# Shaping a minibinder against UPF0235 protein GL4_0443

How does a small protein grip a helix whose surface mixes greasy side chains with small and polar ones? The site on UPF0235 protein GL4_0443, from Hyphomicrobiaceae, is such a helix, with loops alongside. A binder must cover its nonpolar surface without stranding polar groups away from water.

Target sequence: MGESAQRPRAPQLKIRQTENGVAIAVRLTPKAARDAVEGIEEFGGDTVLKARVRAVPENGKANAALEALIAKWLDVPRSTVSVIQGAKARIKIVAIDGSAIGLSALVATRLTEFLKSDS

Starting minibinder, 70 residues: NLSEREQRAHIRRFKRYRAKFPPVAPIYSKAIAMAEAAPPGDLDRVLQEVVRSLTDGLYAHKLRRRAARQ

Co-folded model of the target and the binder:
Amino acid sequence: MGESAQRPRAPQLKIRQTENGVAIAVRLTPKAARDAVEGIEEFGGDTVLKARVRAVPENGKANAALEALIAKWLDVPRSTVSVIQGAKARIKIVAIDGSAIGLSALVATRLTEFLKSDS
Amino acid sequence: NLSEREQRAHIRRFKRYRAKFPPVAPIYSKAIAMAEAAPPGDLDRVLQEVVRSLTDGLYAHKLRRRAARQ
Repeated sequence: MGESAQRPRAPQLKIRQTENGVAIAVRLTPKAARDAVEGIEEFGGDTVLKARVRAVPENGKANAALEALIAKWLDVPRSTVSVIQGAKARIKIVAIDGSAIGLSALVATRLTEFLKSDS
Repeated sequence: NLSEREQRAHIRRFKRYRAKFPPVAPIYSKAIAMAEAAPPGDLDRVLQEVVRSLTDGLYAHKLRRRAARQ
């Protein structure tokens, strides 16, 4: 799976510092069986966070569910999380307001949960 | 004070994850040592090193996993 595509150095999930916190790229699957953050994956030459929500994509419902899911995943207030780009796209940019370095450490720490899937 | 509480909270989290994820335990051990040695005002510097080390470790782990499964 993707072995020839791995010859270039695989990118890591980029946690971009913003004026008020951080931003991450998320590939969202709406209309799923459950809400979940599923790890990172390569998509279109970029590395993104993979997430799914039960909500339908219409009327901003999937975006709102993603915001709530990320807030729960990081244990931060829901009001600090917003979709700032890609409202109608498969790849969304999610901003999280707060201490940029603290949020970066939190995201990196939560991602280690997916390392146990190797065993 | 808040800086000390924040630092203790991060140390607790690192210890929890060190126990839970053996392949990256050395990263958390380094982070714990740095955080315990640093004055509370240096939390940002410790967190920057944690982010860098975890990010590098996650990347290296992912590459090893893919190679082993190929």

All structures and binding effects here are computed, and none has been measured. Every replacement is made in the binder and judged against the current lead, initially the starting design.

## Round 1

Problem: What does Y17L do in helix 1?

Solution: The modelled interface deteriorates. Binder Tyr17 rests against target Thr109, whereas the leucine variant cannot be placed reliably. Leucine is hydrophobic but shorter and not flat, which suggests that the ring's reach or shape matters.

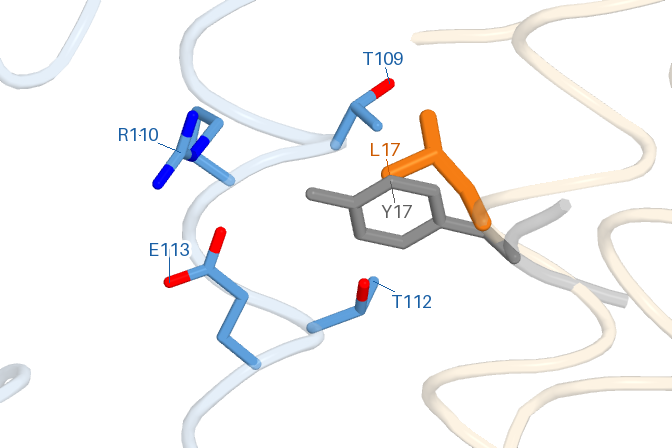
Y17L overlaid on the earlier pose near target Thr109 and Thr112, with the old side chain gray, the new one orange and target residues blue. Here and below, any dashes link polar atoms that lie close in one sampled model; a bond that most other predictions lack is treated as absent in the text.

## Round 2

Problem: How does Y59Q/R66N fare in helix 3?

Solution: It is predicted to be neutral, and the current lead stays. Binder Tyr59 touches target Arg9, Ala10 and Gln12 and hydrogen-bonds to the Ala10 backbone; glutamine keeps only Gln12. Position 66 has no steady partner either way. Binder Leu63 gains target Ala10, perhaps compensating, while binder Val24 loses target Leu115.

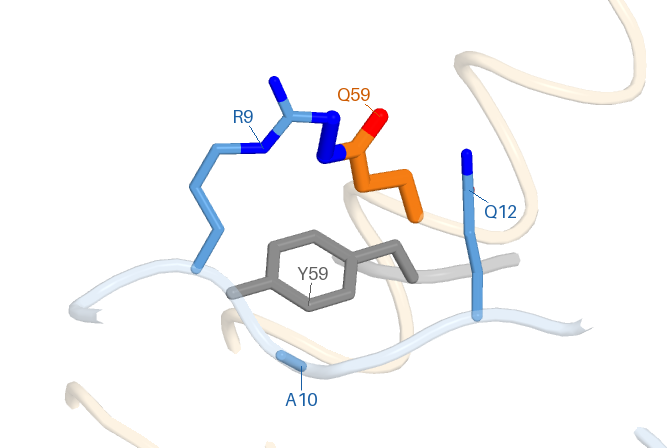
Y59Q beside target Arg9, Ala10 and Gln12.

## Round 3

Problem: What follows from Y17Q, an amide in place of a ring?

Solution: The replacement is predicted to be deleterious. The pose that sets binder Tyr17 on target Thr109 is no longer assured. Polarity alone seems no better a substitute for the ring than hydrophobicity alone.

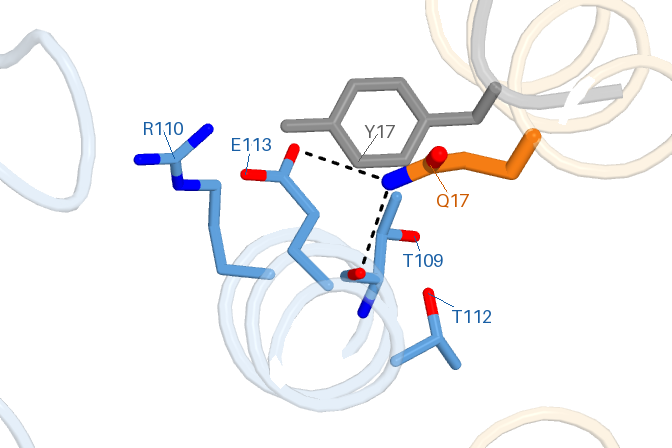
Y17Q with target Thr109, Arg110, Thr112 and Glu113.

## Round 4

Problem: What happens when T55K adds a charge to helix 3?

Solution: The modelled interface deteriorates. Binder Thr55 only grazes target Gln12, yet lysine leaves the docking uncertain. There may be too little room or water here for a long, charged side chain.

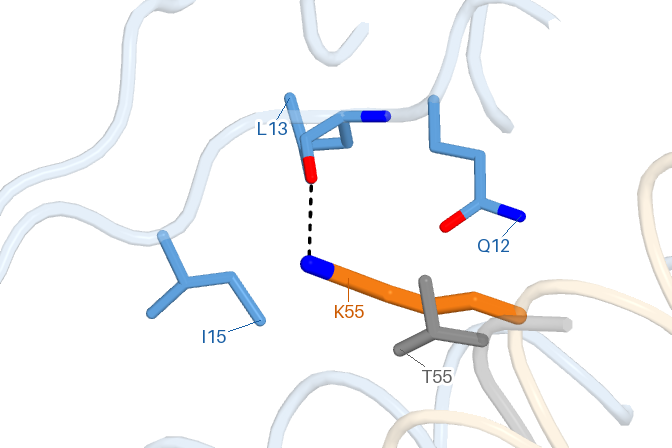
T55K near target Gln12, Leu13 and Ile15.

## Round 5

Problem: D56M/K62Q removes opposite charges from helix 3. What results?

Solution: The modelled interface holds about level, and the pair is not kept. Neither original residue steadily engages the target. Binder Met56 now brushes target Gln12, and binder Gln62 meets target Pro11. Binder Leu63 and Arg66 also reach this loop, so added contact need not bring a predicted benefit.

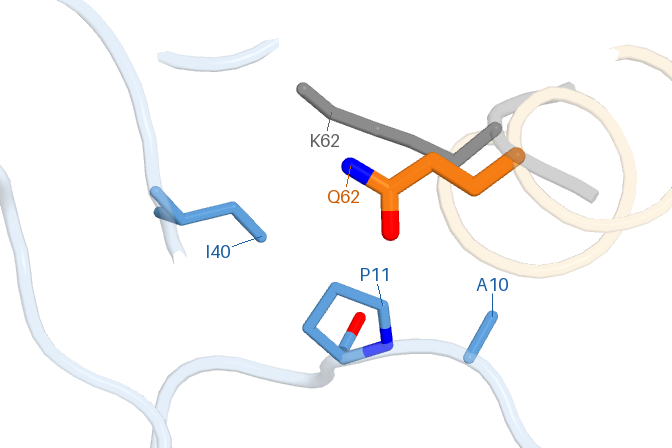
K62Q with target Ala10, Pro11 and Ile40.

## Round 6

Problem: What comes of V24M/H61P, in a loop and in helix 3?

Solution: The pair is predicted to be deleterious. Binder Val24 and His61 both lean on target Leu115, and the variant finds no dependable placement. Proline may disrupt the helix, or methionine may crowd the leucine; these effects cannot be separated.

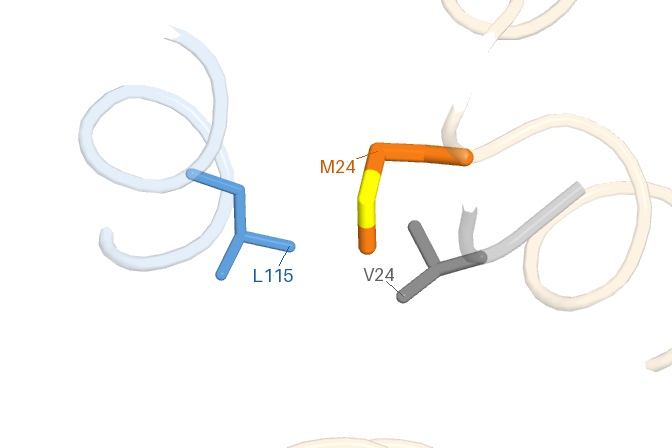
V24M overlaid on the earlier pose beside target Leu115.

## Round 7

Problem: How much does L47M, in helix 3, change?

Solution: The modelled interface improves greatly, and this variant becomes the current lead. Binder Leu47 presses on target Ile101, which methionine only skims. The gains lie in helix 1, where binder His10, Phe14 and Tyr17 reach target Gly102, Thr109 and Thr112, respectively. Flexible, unbranched methionine may let that helix settle closer.

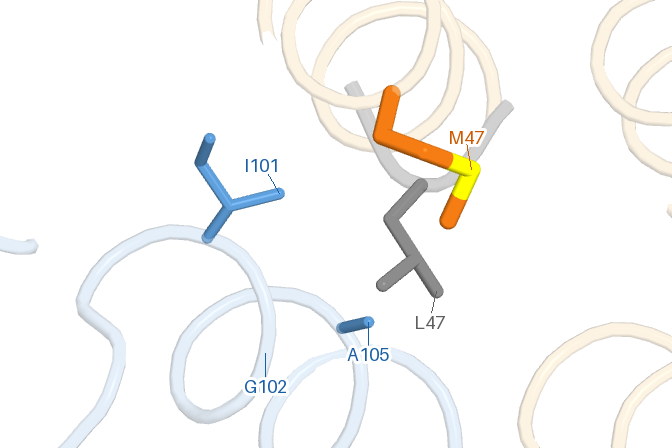
L47M near target Ile101, Gly102 and Ala105.

## Round 8

Problem: What is the effect of K20I/Y28H, in helices 1 and 2?

Solution: It is predicted to be strongly deleterious, with no trustworthy arrangement of the complex. Binder Lys20 has no steady partner, but binder Tyr28 covers target Thr109 and Thr112 and hydrogen-bonds to the latter. Histidine may be too short for that job, though K20I could contribute.

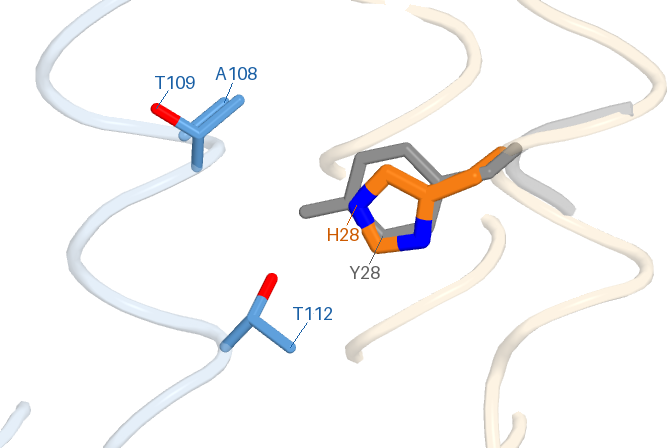
Y28H overlaid on the earlier pose near target Ala108, Thr109 and Thr112.

## Round 9

Problem: Where does Y59F/L63N, in helix 3, leave the design?

Solution: The pair is predicted to be neutral and is set aside. The ring at binder position 59 keeps target Pro11 and trades Ala10 for Gln12. Binder Asn63, like leucine, just grazes target Ala10. The tyrosine hydroxyl appears dispensable in this setting.

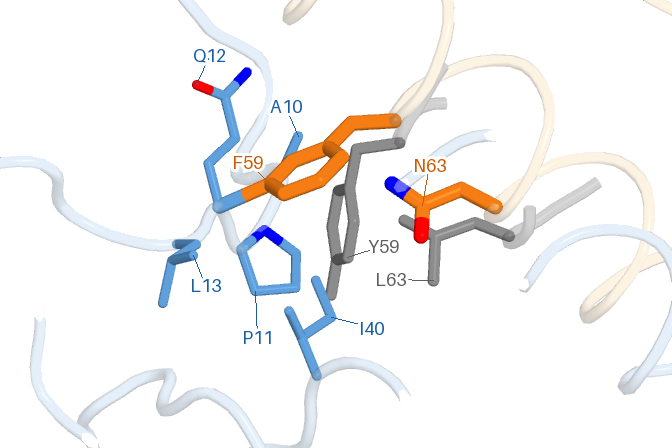
Y59F/L63N beside target Ala10, Pro11 and Gln12.

## Round 10

Problem: What does Q48A/L63D do along helix 3?

Solution: The modelled interface improves, and both replacements join the current lead. Binder Ala48 retains glutamine's contact with target Ile101. Binder Asp63 lies against target Arg9 and Ala10 and hydrogen-bonds to the Ala10 backbone, while binder Tyr59 leaves Ala10 and bonds to the backbone of target Leu13. A carboxylate plausibly suits a loop bearing arginine, but neither replacement is tested alone.

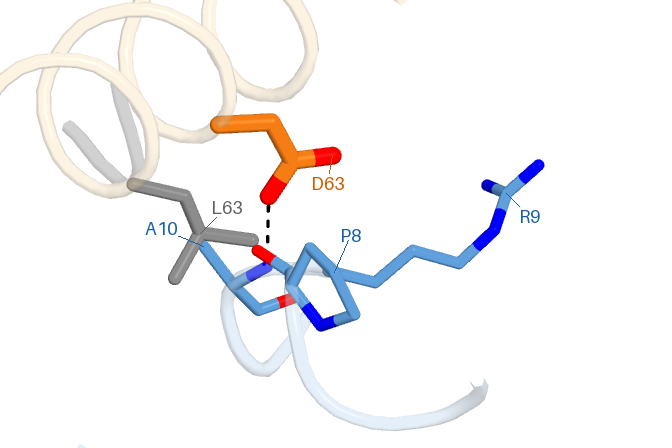
L63D with target Pro8, Arg9 and Ala10.

## Round 11

Problem: R13F/H61I makes helices 1 and 3 more hydrophobic. How does it fare?

Solution: The modelled interface deteriorates sharply. In the current lead, binder Arg13 meets target Leu106 and binder His61 meets target Leu115; the variant has no convincing fit. Even beside leucines, shape may count for more than hydrophobicity, though either replacement could be responsible.

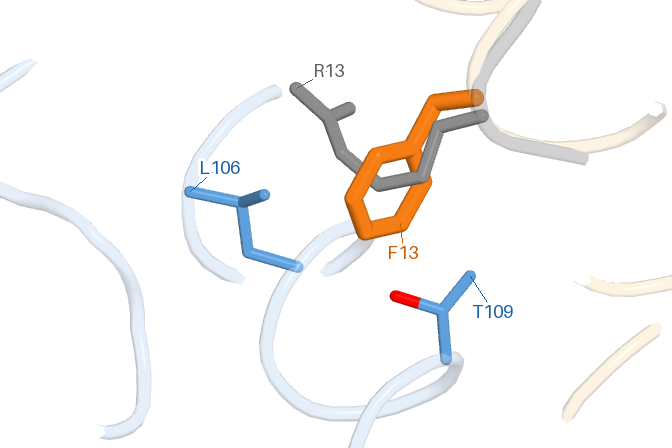
R13F overlaid on the earlier pose near target Leu106 and Thr109.

## Round 12

Problem: What happens with serines in helices 1 and 3, Y17S/D63S?

Solution: The pair is predicted to be severely deleterious, and the binder's position becomes uncertain. Binder Tyr17 by now covers target Thr109 and Thr112 and hydrogen-bonds to target Arg110 and Glu113, while binder Asp63 holds the target's Ala10 backbone. Serine probably lacks the reach for one or both roles.

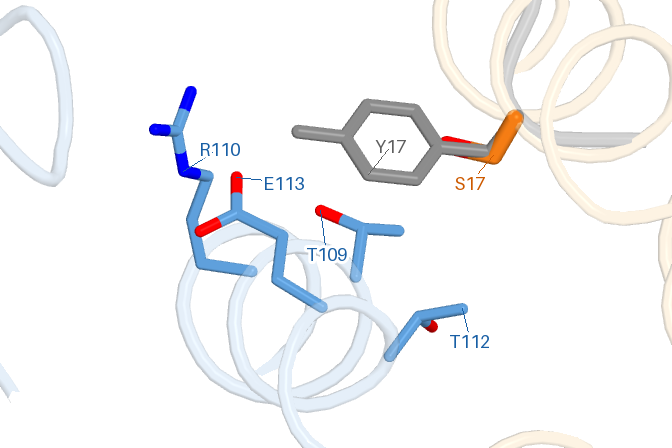
Y17S overlaid on the earlier pose with target Thr109, Arg110, Thr112 and Glu113.

## Round 13

Problem: What does R13Q do by itself in helix 1?

Solution: The modelled interface deteriorates greatly. Binder Arg13 lies on target Leu106, but glutamine merely brushes target Gly102. The binder shifts, its Tyr17 leaving target Arg110 and Thr112 for Leu106. Arginine's long side chain may keep helix 1 in register.

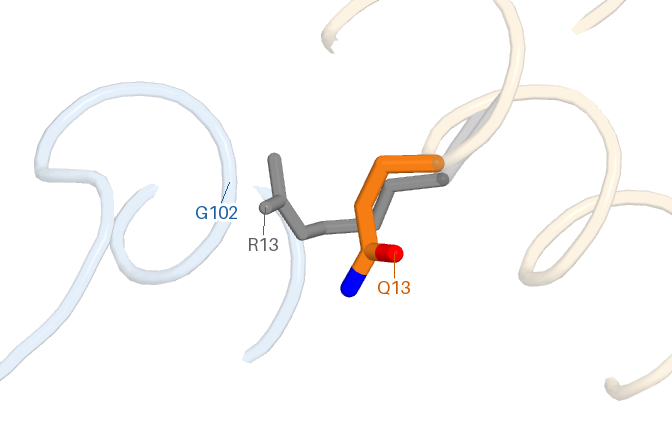
R13Q near target Gly102, with the old binder overlaid on the new pose.

## Round 14

Problem: V51I/D63E adds a carbon at each of two helix 3 positions. With what result?

Solution: It is predicted to be strongly deleterious. Binder Ile51 keeps valine's contacts with target Ser104 and Ala105 and adds Ile101, while binder Glu63 preserves those of aspartate. Binder Tyr59 switches its backbone hydrogen bond from target Leu13 to Ala10. These modest changes do not explain so large a loss.

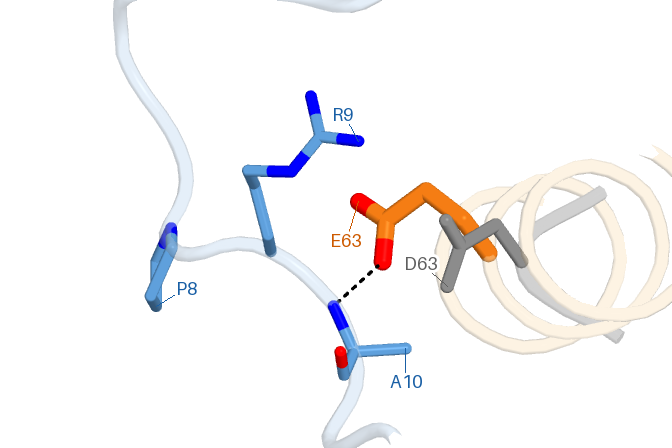
D63E beside target Pro8, Arg9 and Ala10.

## Round 15

Problem: What if tyrosines become other rings, as in Y17F/Y59H?

Solution: The modelled interface deteriorates steeply. Binder Phe17 still covers target Thr109 and Thr112 but, lacking a hydroxyl, loses the hydrogen bonds to Arg110 and Glu113. Binder His59 keeps target Gln12 while exchanging Pro11, Ile40 and the Leu13 backbone for Arg9 and the Ala10 backbone. Either change could account for the result.

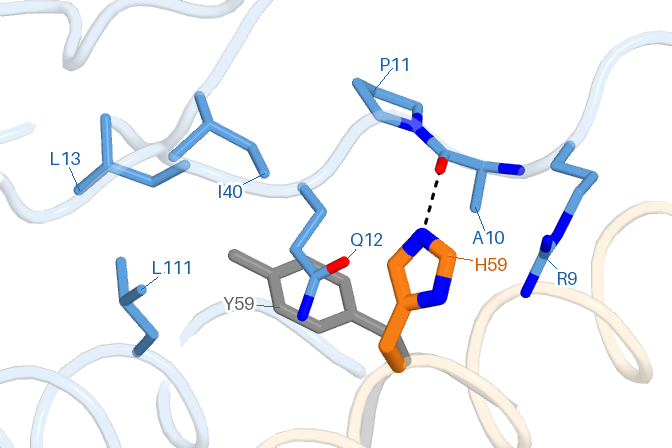
Y59H among target Arg9, Ala10, Gln12, Leu13 and Ile40.

## Round 16

Problem: How does the design respond to D44W, early in helix 3?

Solution: The replacement is predicted to be highly deleterious. Binder Asp44 sits against target Ile101, and with tryptophan no reliable complex emerges. The indole may be too bulky, or aspartate may help stabilize the beginning of the helix.

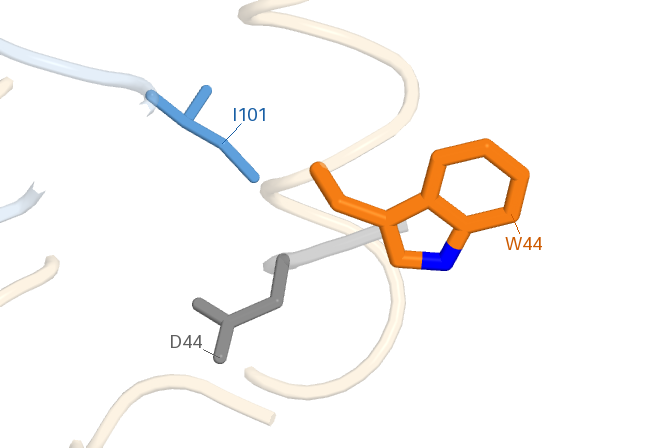
D44W next to target Ile101.

## Round 17

Problem: What does K62R/R69Y do near the end of helix 3?

Solution: The pair is predicted to be beneficial and enters the current lead. Binder Lys62 touches target Ala10, whereas arginine lies on target Leu115. Binder Tyr69 gives up arginine's salt bridge to target Asp118 and only skims Ser119. Binder Phe21 and Val24 gain target Lys116, and binder Leu58 gains target Leu115. This repacking may outweigh the losses, which include binder Tyr17's hydrogen bond to target Glu113, but neither replacement earns sole credit.

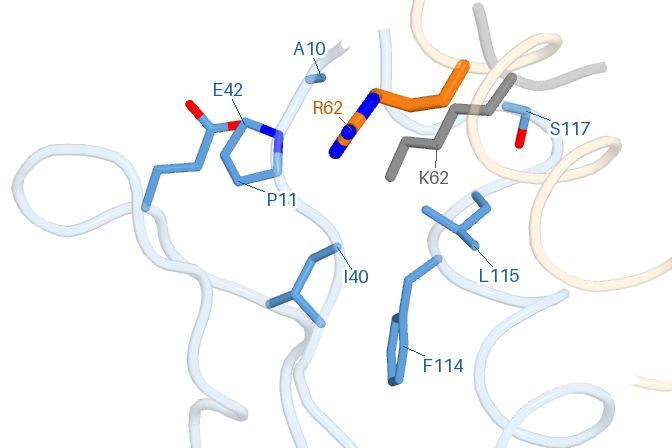
K62R with target Ala10, Phe114, Leu115 and Ser117.

## Round 18

Problem: What follows from F21Q, in the loop after helix 1?

Solution: The modelled interface deteriorates severely. Binder Phe21 spreads over target Thr112, Glu113 and Lys116, and the glutamine variant cannot be docked with confidence. The ring probably covers the carbon portions of these polar side chains in a way that an amide cannot.

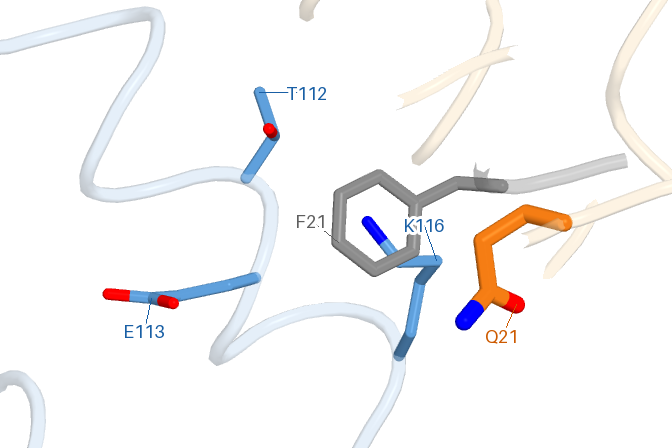
F21Q beside target Thr112, Glu113 and Lys116.

## What this target wants

The best design overall carries L47M/Q48A/K62R/L63D/R69Y. Its interface is modelled with confidence and predicted to be far better than that of the starting design.

Final sequence: NLSEREQRAHIRRFKRYRAKFPPVAPIYSKAIAMAEAAPPGDLDRVMAEVVRSLTDGLYAHRDRRRAAYQ

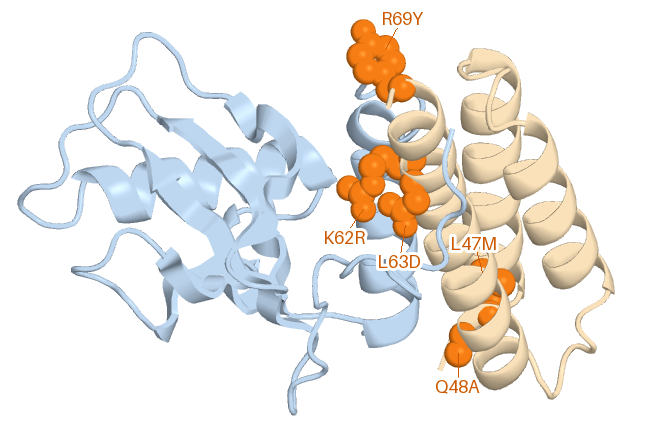
The whole final complex, with the target pale blue, the binder pale orange and side chains that differ from the start as orange spheres.

The predictions favor aromatic cover over the target helix from Thr109 to Lys116, supplied by binder Tyr17, Phe21 and Tyr28, with the tyrosines adding hydrogen bonds. They also favor long Arg13 against target Leu106 and flexible methionine at binder position 47, whose benefit seems indirect.

Along helix 3, the favored design sets compact Asp44, Ala48 and Val51 against the start of the target helix, followed by nonpolar Leu54 and Leu58. Binder Tyr59 bonds to the target's Leu13 backbone, while binder His61 and Arg62 meet target Lys116 and Leu115. Ala48 with Asp63, and Arg62 with Tyr69, are supported only as pairs, and neither Asp63 nor Tyr69 is among the binder's firm final contacts.

The predictions argue against removing the rings at binder positions 17 and 21, and against glutamine at 13, tryptophan at 44 or lysine at 55. On this surface they appear to favor fit over added bulk or hydrophobicity.